# Mutations in a minibinder against a Bradyrhizobium DUF1931 protein

The target was a DUF1931 family protein from Bradyrhizobium, possibly one domain of it. Its site was largely helical, with exposed hydrophobic side chains bordered by charged ones. All structures and outcomes described here were computed, and none came from a binding experiment.

Target sequence: MIAAVQSNQPLTSHVMSVARFERFFRIVASLDVDKQDLKRYSDFVNQKLYDLLLRAQAAAKANGRVLLEPFDLPITKGLQECIHEFERLDEEIELRPILDRLATRPPLDLAYGEDIETRLPDIAGGLSVALAHTFNIIDPGLKNPSSEHWRKCFRIFDLLLQLRERQSSQTSRRLS

Starting binder, 63 residues: MSERRKEAREKIREALEAIREVVPDLDLSDPEPAELLVKAARLFFGLDHDEVMEIARELLEER

Predicted complex (target, then binder):
Amino acid sequence: MIAAVQSNQPLTSHVMSVARFERFFRIVASLDVDKQDLKRYSDFVNQKLYDLLLRAQAAAKANGRVLLEPFDLPITKGLQECIHEFERLDEEIELRPILDRLATRPPLDLAYGEDIETRLPDIAGGLSVALAHTFNIIDPGLKNPSSEHWRKCFRIFDLLLQLRERQSSQTSRRLS
Amino acid sequence: MSERRKEAREKIREALEAIREVVPDLDLSDPEPAELLVKAARLFFGLDHDEVMEIARELLEER
């Protein structure tokens, strides 16, 4: 009888997210993305965020800590610059719904510190900025990315991000 | 060369290899591919523009 609160069932609120998705790529990289690419974009960014969180867990455990903190994440200076760019755009592009997929993230052994939990939307935003710029890297004149462009961008992003994570002891890159 | 410079060089080489896998006709002597390498190195490794350009020139001379 009082089931009306289920109206927010689709977390990816696709109508509003589509408009922000399209606007984001146009502003950041001068790209006209296809609304059908929203799901692959969201899935990829969520996967990368989980990859960073798993690395952060390993770093926290190696240092004898029981809470994840933002400095545990293996974020390069270039990704930090993308996070800053996202923060300047943040009120127009709400990527925080990605965090509302907590139920889809693998359980971690460690609890999230409050500082890292509030930071996650900005990190997802930074990953999104980095991904958008990757299109300009593989095809500088690109305006309308195809599915092939998406696959190529994901491949480059994975290769470059994975190589950074293999260097788990970049001590000078630990964020204080 | 310093340890930091050696790490930067290896990262740029890895970025080049990743880009060549995706864009196999990449020619670093062209301005657009060189800018592409610089953007990748800045985005993923946080290297400075001048560092990347110096290292890229060195890598091109090894051909």

The binder met the site with its first two helices. Helix 1 lay along target residues Lys152 to Leu163, while helix 2 reached target His133, Ile137, Phe157 and Leu160. Each mutant was compared with the baseline, the best design up to that point. Mutations always refer to the binder.

## p.Leu36Phe/p.Phe44Leu

The mutant p.Leu36Phe/p.Phe44Leu had weaker predicted binding than the starting design. In helix 2, Leu36 had rested on target Ile137, and Phe44 on target Phe157 and Leu160. The mutant could not be placed reliably, so it remained unclear whether added bulk at 36 or the lost ring at 44 mattered more.

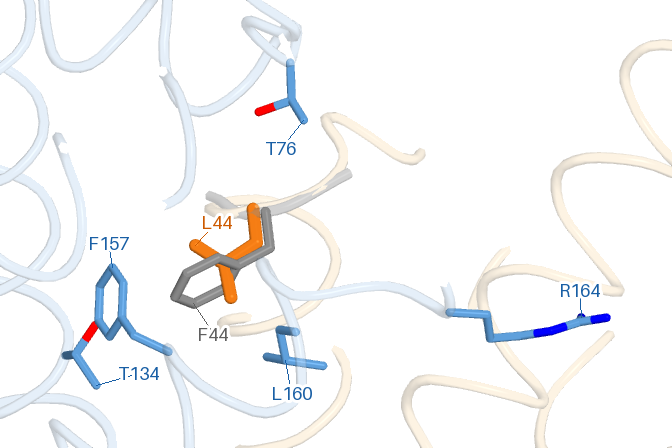
The p.Phe44Leu site near target Phe157 and Leu160, with the old side chain gray, the new one orange and target residues blue. Throughout, dashed lines are the polar contacts of just the one model drawn; only those that persist from model to model count as bonds in the text.

## p.Leu43Ala/p.Phe44Lys

With p.Leu43Ala/p.Phe44Lys, predicted binding became much weaker. Binder Leu43 had covered target His133 and Ile137. Alanine offers little surface, and lysine brought a charge to a position that had faced hydrophobic residues. Either could have been costly, although no dependable pose emerged.

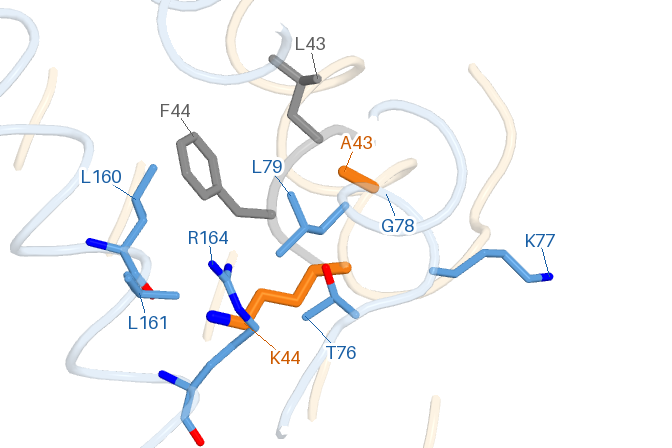
The p.Leu43Ala/p.Phe44Lys mutant laid onto the baseline pose, near target Leu79 and Leu160.

## p.Lys11Gln/p.Leu43Val/p.Phe44Leu

Weaker binding was predicted for p.Lys11Gln/p.Leu43Val/p.Phe44Leu, whose placement was uncertain. Lys11 in helix 1 had only grazed target Gln167. Binder positions 43 and 44 stayed hydrophobic but shrank, suggesting that size mattered there as well as chemistry.

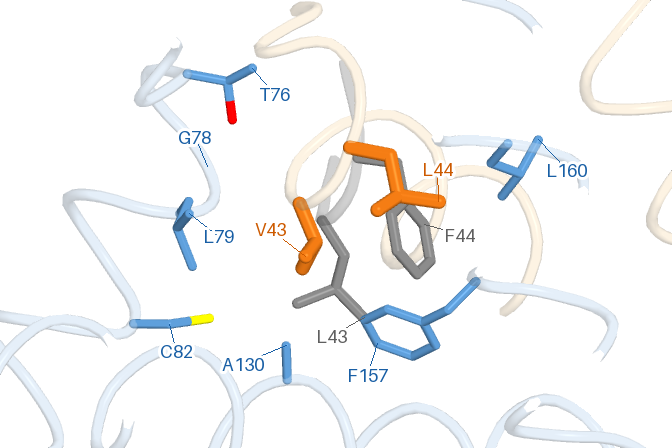
The p.Leu43Val/p.Phe44Leu mutations with target Ala130, Phe157 and Leu160.

## p.Glu21Tyr/p.Arg42Phe/p.Phe44Tyr

The combination p.Glu21Tyr/p.Arg42Phe/p.Phe44Tyr weakened predicted binding and left the pose unresolved. Glu21 in helix 1 had formed a salt bridge with target Arg155, which tyrosine cannot do, while binder Arg42 had hardly met target Glu81. Tyr44 kept a ring but added a hydroxyl, perhaps unwelcome among nonpolar neighbors.

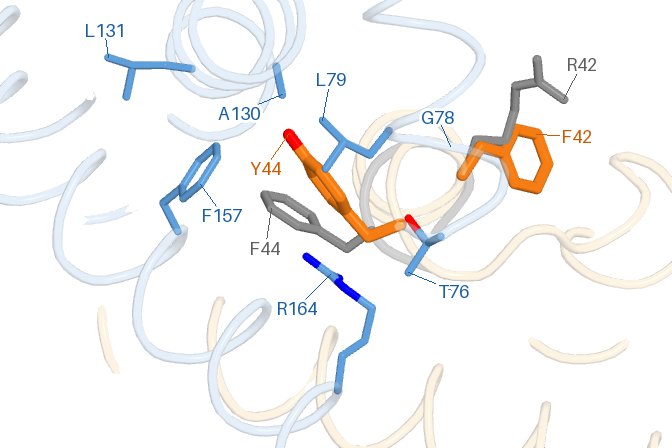
The p.Arg42Phe/p.Phe44Tyr mutations laid onto the baseline pose, near target Leu79 and Phe157.

## p.Pro33Gly

The single mutation p.Pro33Gly gave stronger predicted binding and became the baseline. Neither residue at this helix 2 position made steady contact with the target, so contacts did not explain the gain. Glycine's greater backbone freedom may have let the helix settle differently.

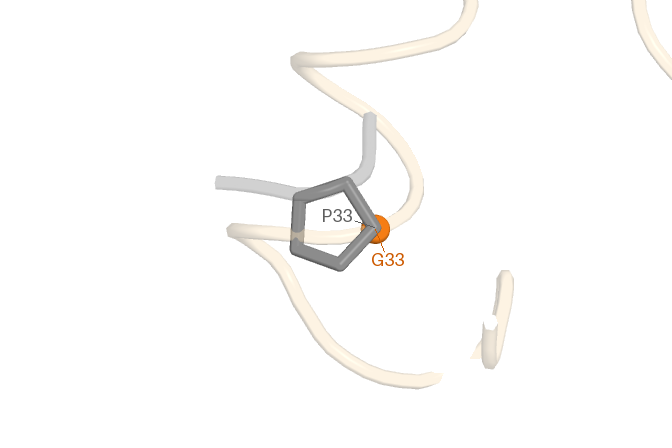
The p.Pro33Gly site, with no target residue close enough to draw.

## p.Phe44Leu/p.Phe45Ile

For p.Phe44Leu/p.Phe45Ile, the prediction was far weaker binding, with no trustworthy pose. Binder Phe44 had lain against target Phe157 and Leu160, and Phe45 had brushed Leu160. Replacing both rings with smaller aliphatic groups probably left this patch poorly covered.

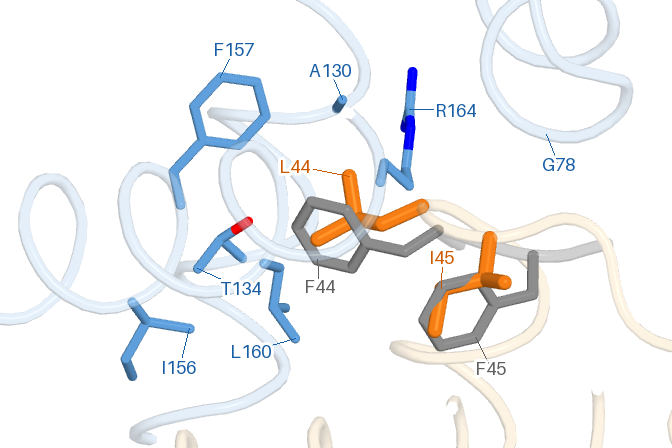
The p.Phe44Leu/p.Phe45Ile mutations beside target Ile156, Phe157 and Leu160.

## p.Glu14Ile/p.Glu21Tyr

Predicted binding was also much weaker with p.Glu14Ile/p.Glu21Tyr. Glu14 in helix 1 had only skimmed target Leu160, whereas binder Glu21 had paired with target Arg155. Losing that pair was a plausible cause, but the mutant's position was uncertain and the two effects could not be separated.

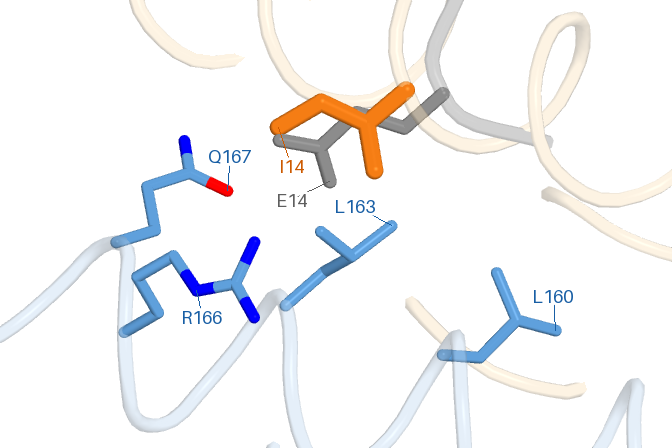
The p.Glu14Ile site with target Leu160, Leu163 and Arg166.

## p.Glu21Arg/p.Leu43Asn

The mutant p.Glu21Arg/p.Leu43Asn showed far weaker predicted binding and could not be positioned with confidence. In the baseline arrangement, binder Arg21 would face the like charge of target Arg155. Polar Asn43 would be a poor substitute for a leucine that had covered target Ala130, His133 and Ile137.

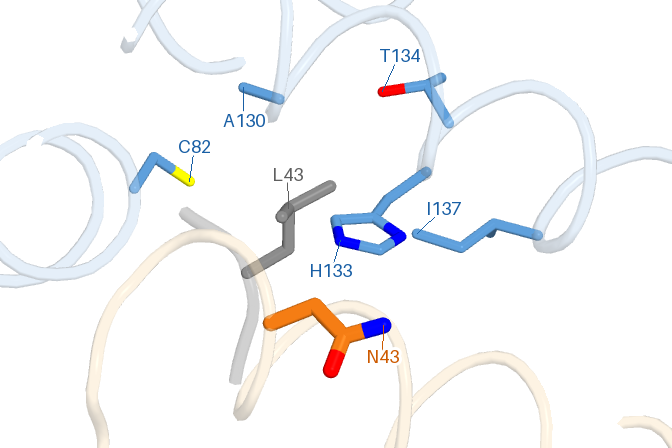
The p.Leu43Asn mutation laid onto the baseline pose, near target Ala130, His133 and Ile137.

## p.Ala18Pro/p.Leu36Asn

Introducing p.Ala18Pro/p.Leu36Asn made predicted binding much weaker. Binder Ala18 had fitted against target Leu159 and Leu160, and Leu36 against target Ile137 and Pro140. Proline may have distorted helix 1, and asparagine suits hydrophobic partners poorly, but there was no reliable pose to support either reading.

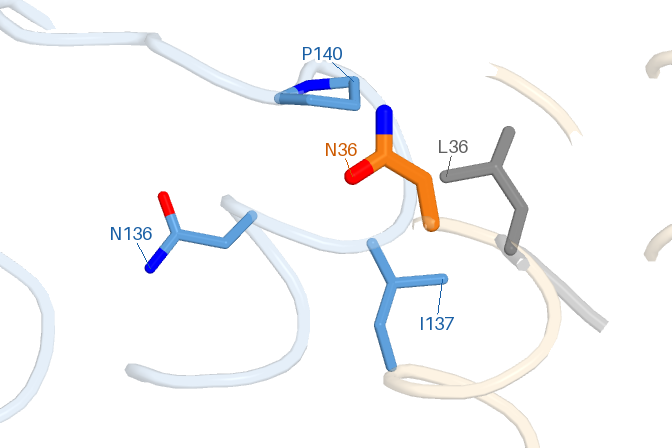
The p.Leu36Asn mutation laid onto the baseline pose, near target Ile137 and Pro140.

## p.Ala15Met/p.Val22His/p.Leu36Phe

The triple mutant p.Ala15Met/p.Val22His/p.Leu36Phe had weaker predicted binding. In helix 1, Val22 had nestled against target Lys152, Arg155 and Ile156; histidine merely grazed Arg155, and the neighboring Glu21 salt bridge disappeared. Binder Phe36 kept target Ile137 but lost Pro140. These losses apparently outweighed new packing by binder Met15, Lys11 and Phe45 on target Leu160, Gln167 and Leu163, respectively.

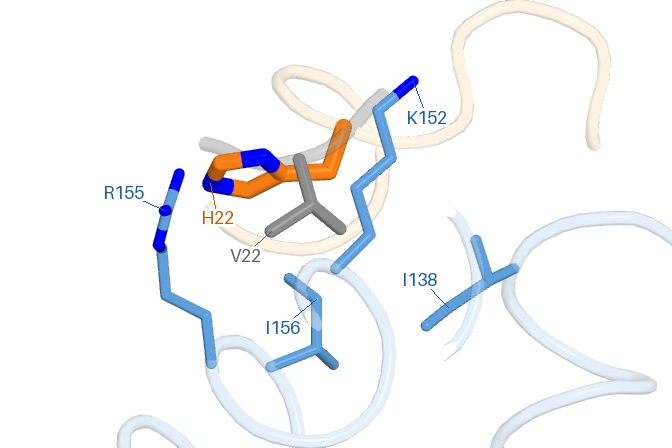
The p.Val22His site with target Lys152, Arg155 and Ile156.

## p.Glu7Lys/p.Val23Ile

Predicted binding was essentially unchanged by p.Glu7Lys/p.Val23Ile, and the baseline was retained. Position 7 in helix 1 had no steady target contact with either charge. In the loop after that helix, isoleucine rested on target Ile138 as valine had, consistent with a conservative exchange.

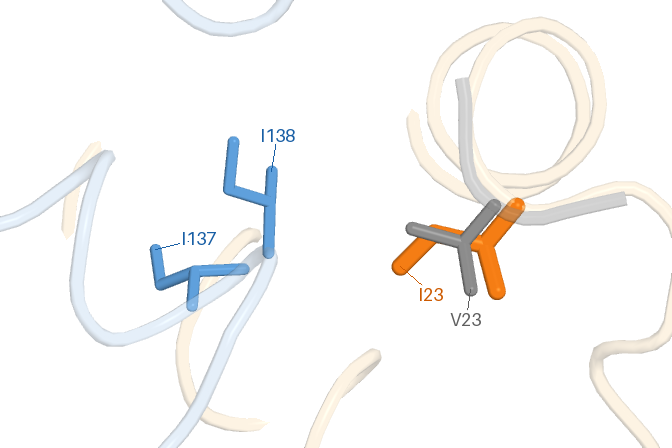
The p.Val23Ile site beside target Ile137 and Ile138.

## p.Glu21Val/p.Arg42Met

The pair p.Glu21Val/p.Arg42Met led to weaker predicted binding. Binder Val21 scarcely reached target Arg155 and could not form the salt bridge, while Met42 lost arginine's marginal contact with target Glu81. Packing of binder Val23 on target Ile138 and of Leu36 on target Pro140 also lapsed. The result again suggested a role for the acid at 21.

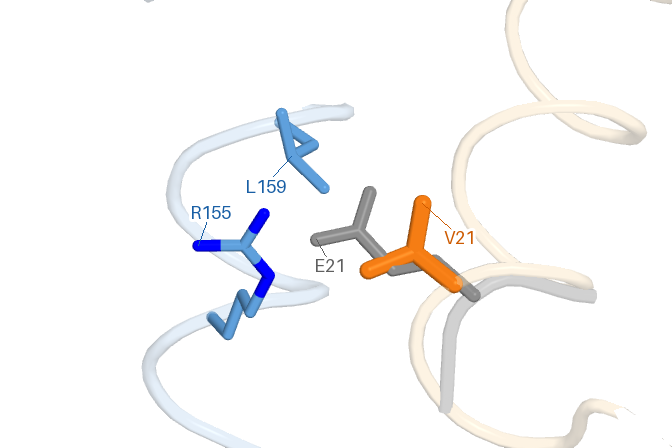
The p.Glu21Val site with target Arg155 and Leu159.

## p.Lys39His

On its own, p.Lys39His weakened predicted binding. Both residues at this helix 2 position lay against target Ile137, but lysine's flexible chain may have fitted better than a rigid ring. Binder Leu36 lost target Pro140, and a new hydrogen bond from binder Glu14 to target Gln167 did not compensate.

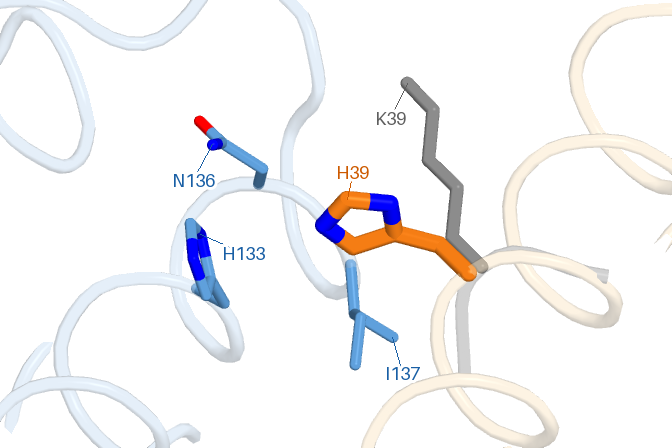
The p.Lys39His site near target His133, Asn136 and Ile137.

## p.Glu14Arg/p.Arg63Glu

Binding was predicted to be stronger with p.Glu14Arg/p.Arg63Glu, which was carried forward. Where glutamate had only skimmed target Leu160, binder Arg14 hydrogen-bonded to the backbone of Leu159 and Leu160; arginine's long side chain is well suited to reaching carbonyl oxygens. Binder Ala15 and Phe45 also gained packing on Leu160. Terminal residue 63 made no steady contact, so Arg14 was the likelier contributor, though it was not tested alone.

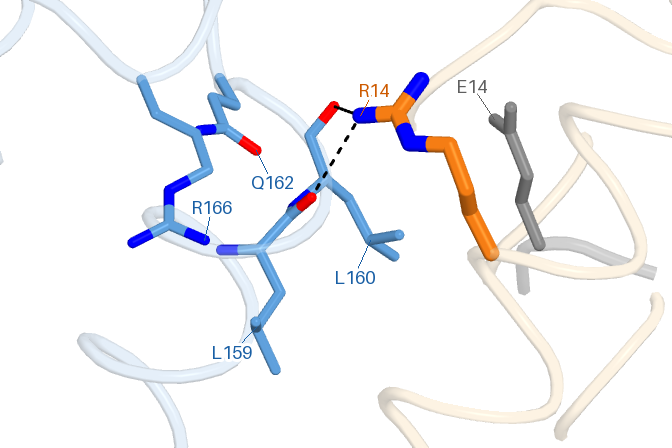
The p.Glu14Arg site with target Leu159, Leu160, Gln162 and Arg166.

## p.Arg13Glu/p.Val23Leu/p.Ala40Val

The mutant p.Arg13Glu/p.Val23Leu/p.Ala40Val became the next baseline, with stronger predicted binding. Binder Leu23 kept the contact with target Ile138, Val40 in helix 2 touched target Ile137 and Leu160 as lightly as alanine had, and position 13 remained outside the interface. Binder Glu21 gained packing on target Leu159, while Ala15 lost target Leu160 and Leu36 lost target Pro140. These mixed changes singled out no mutation.

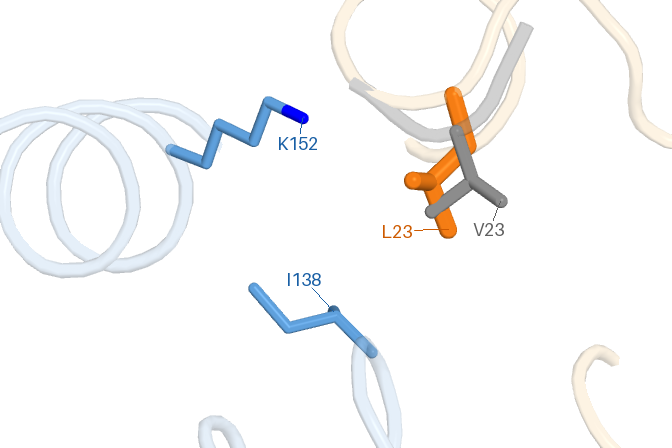
The p.Val23Leu site beside target Ile138 and Lys152.

## p.Leu23Phe/p.Phe45Met

Far weaker binding was predicted for p.Leu23Phe/p.Phe45Met. Binder Phe23 still reached target Ile138, but Met45 exchanged phenylalanine's packing on target Leu160 for glancing contacts with Lys77, Gly78 and Leu160. Poorer coverage at 45 was a plausible cause, although the ring at 23 may also have been too bulky.

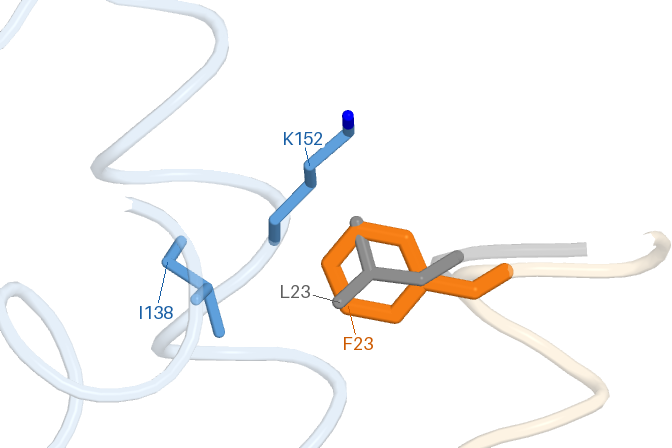
The p.Leu23Phe site beside target Ile138 and Lys152.

## p.Arg14Met/p.Arg42Asn/p.Phe45Val

With p.Arg14Met/p.Arg42Asn/p.Phe45Val, predicted binding was much weaker. Binder Arg14 had packed on target Leu160 and hydrogen-bonded to Gln162 and the Leu159 backbone; methionine, unable to donate such bonds, lay against Leu163 instead. Binder Val45 lost steady contact, while position 42 still grazed target Gly78. The pose shifted, bringing binder Val40 onto target Ile137 but separating Glu21 from target Leu159 and Phe44 from target Ile156. Losing two holds around Leu160 probably contributed.

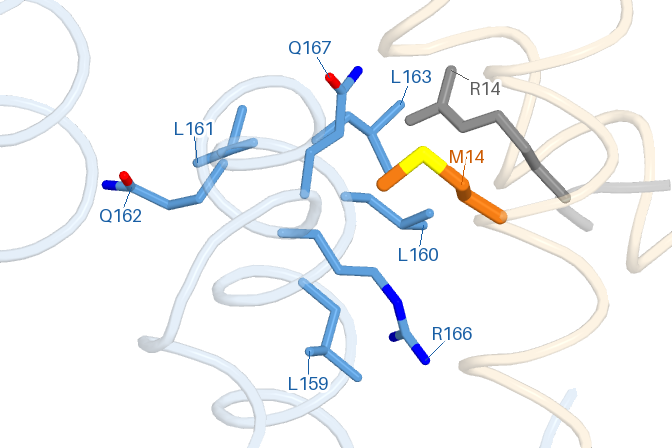
The p.Arg14Met site with target Leu159, Leu160, Gln162 and Leu163.

## p.Ile12Val/p.Val52Ala

The mutations p.Ile12Val/p.Val52Ala strengthened predicted binding and were kept. Neither position, in helices 1 and 3 respectively, contacted the target steadily before or after. The smaller side chains may have adjusted the binder's own packing, but the interface offered no explanation.

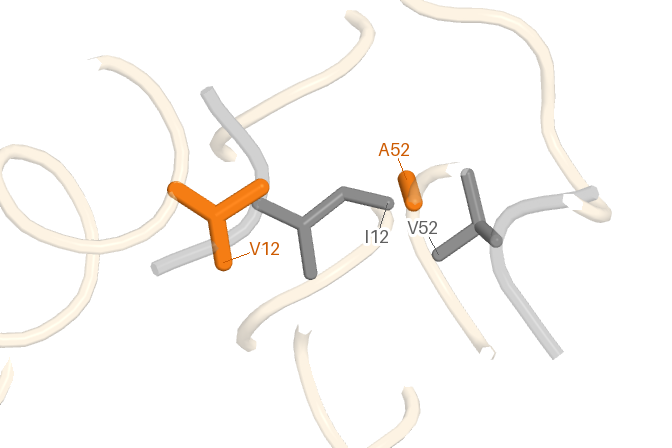
The p.Ile12Val/p.Val52Ala sites, with no target residue close enough to draw.

## The resulting design and the target's preferences

The best design carried p.Ile12Val/p.Arg13Glu/p.Glu14Arg/p.Val23Leu/p.Pro33Gly/p.Ala40Val/p.Val52Ala/p.Arg63Glu. Its predicted binding was far stronger than that of the starting design, and its interface was modelled with confidence.

Final sequence: MSERRKEAREKVERALEAIREVLPDLDLSDPEGAELLVKVARLFFGLDHDEAMEIARELLEEE

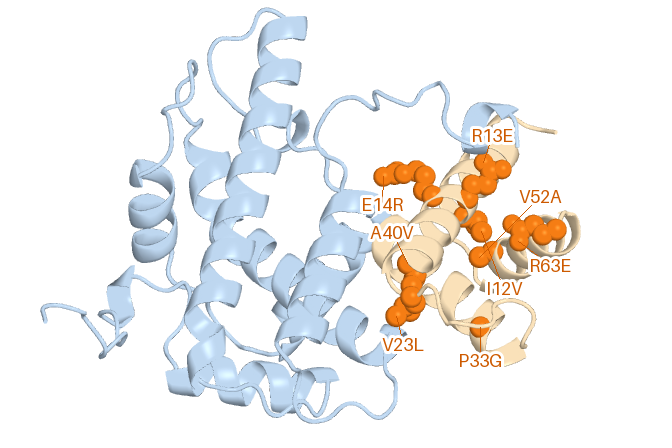
The whole final complex, with the target pale blue, the binder pale orange and side chains that differ from the start as orange spheres.

The predictions favored a hydrophobic center on helix 2. Binder Phe44 covered target Ile156, Phe157, Leu160 and Leu161 and made a backbone hydrogen bond to target Thr76, while Phe45 added packing on Leu160. Binder Leu43 spanned target Ala130, His133, Thr134 and Ile137, with Leu36 and Lys39 also resting on Ile137.

Along helix 1, the predictions favored arginine at 14 for hydrogen bonds to the target backbone at Leu159 and Leu160, despite the nearby positive charge of target Arg166. They also favored an acid at 21 opposite target Arg155, compact Ala18 and Val22 against the target helix, and an aliphatic residue at loop position 23 on target Ile138. Some predicted gains came from positions without steady target contact, notably Gly33.

Designs fared worse in the predictions when they shrank or added polarity to binder positions 43 to 45, replaced Leu36, removed the acid at 21, put proline at 18 or put histidine at 22 or 39. Of these changes to avoid, only histidine at 39 was tested alone; the others were inferred from combined mutations.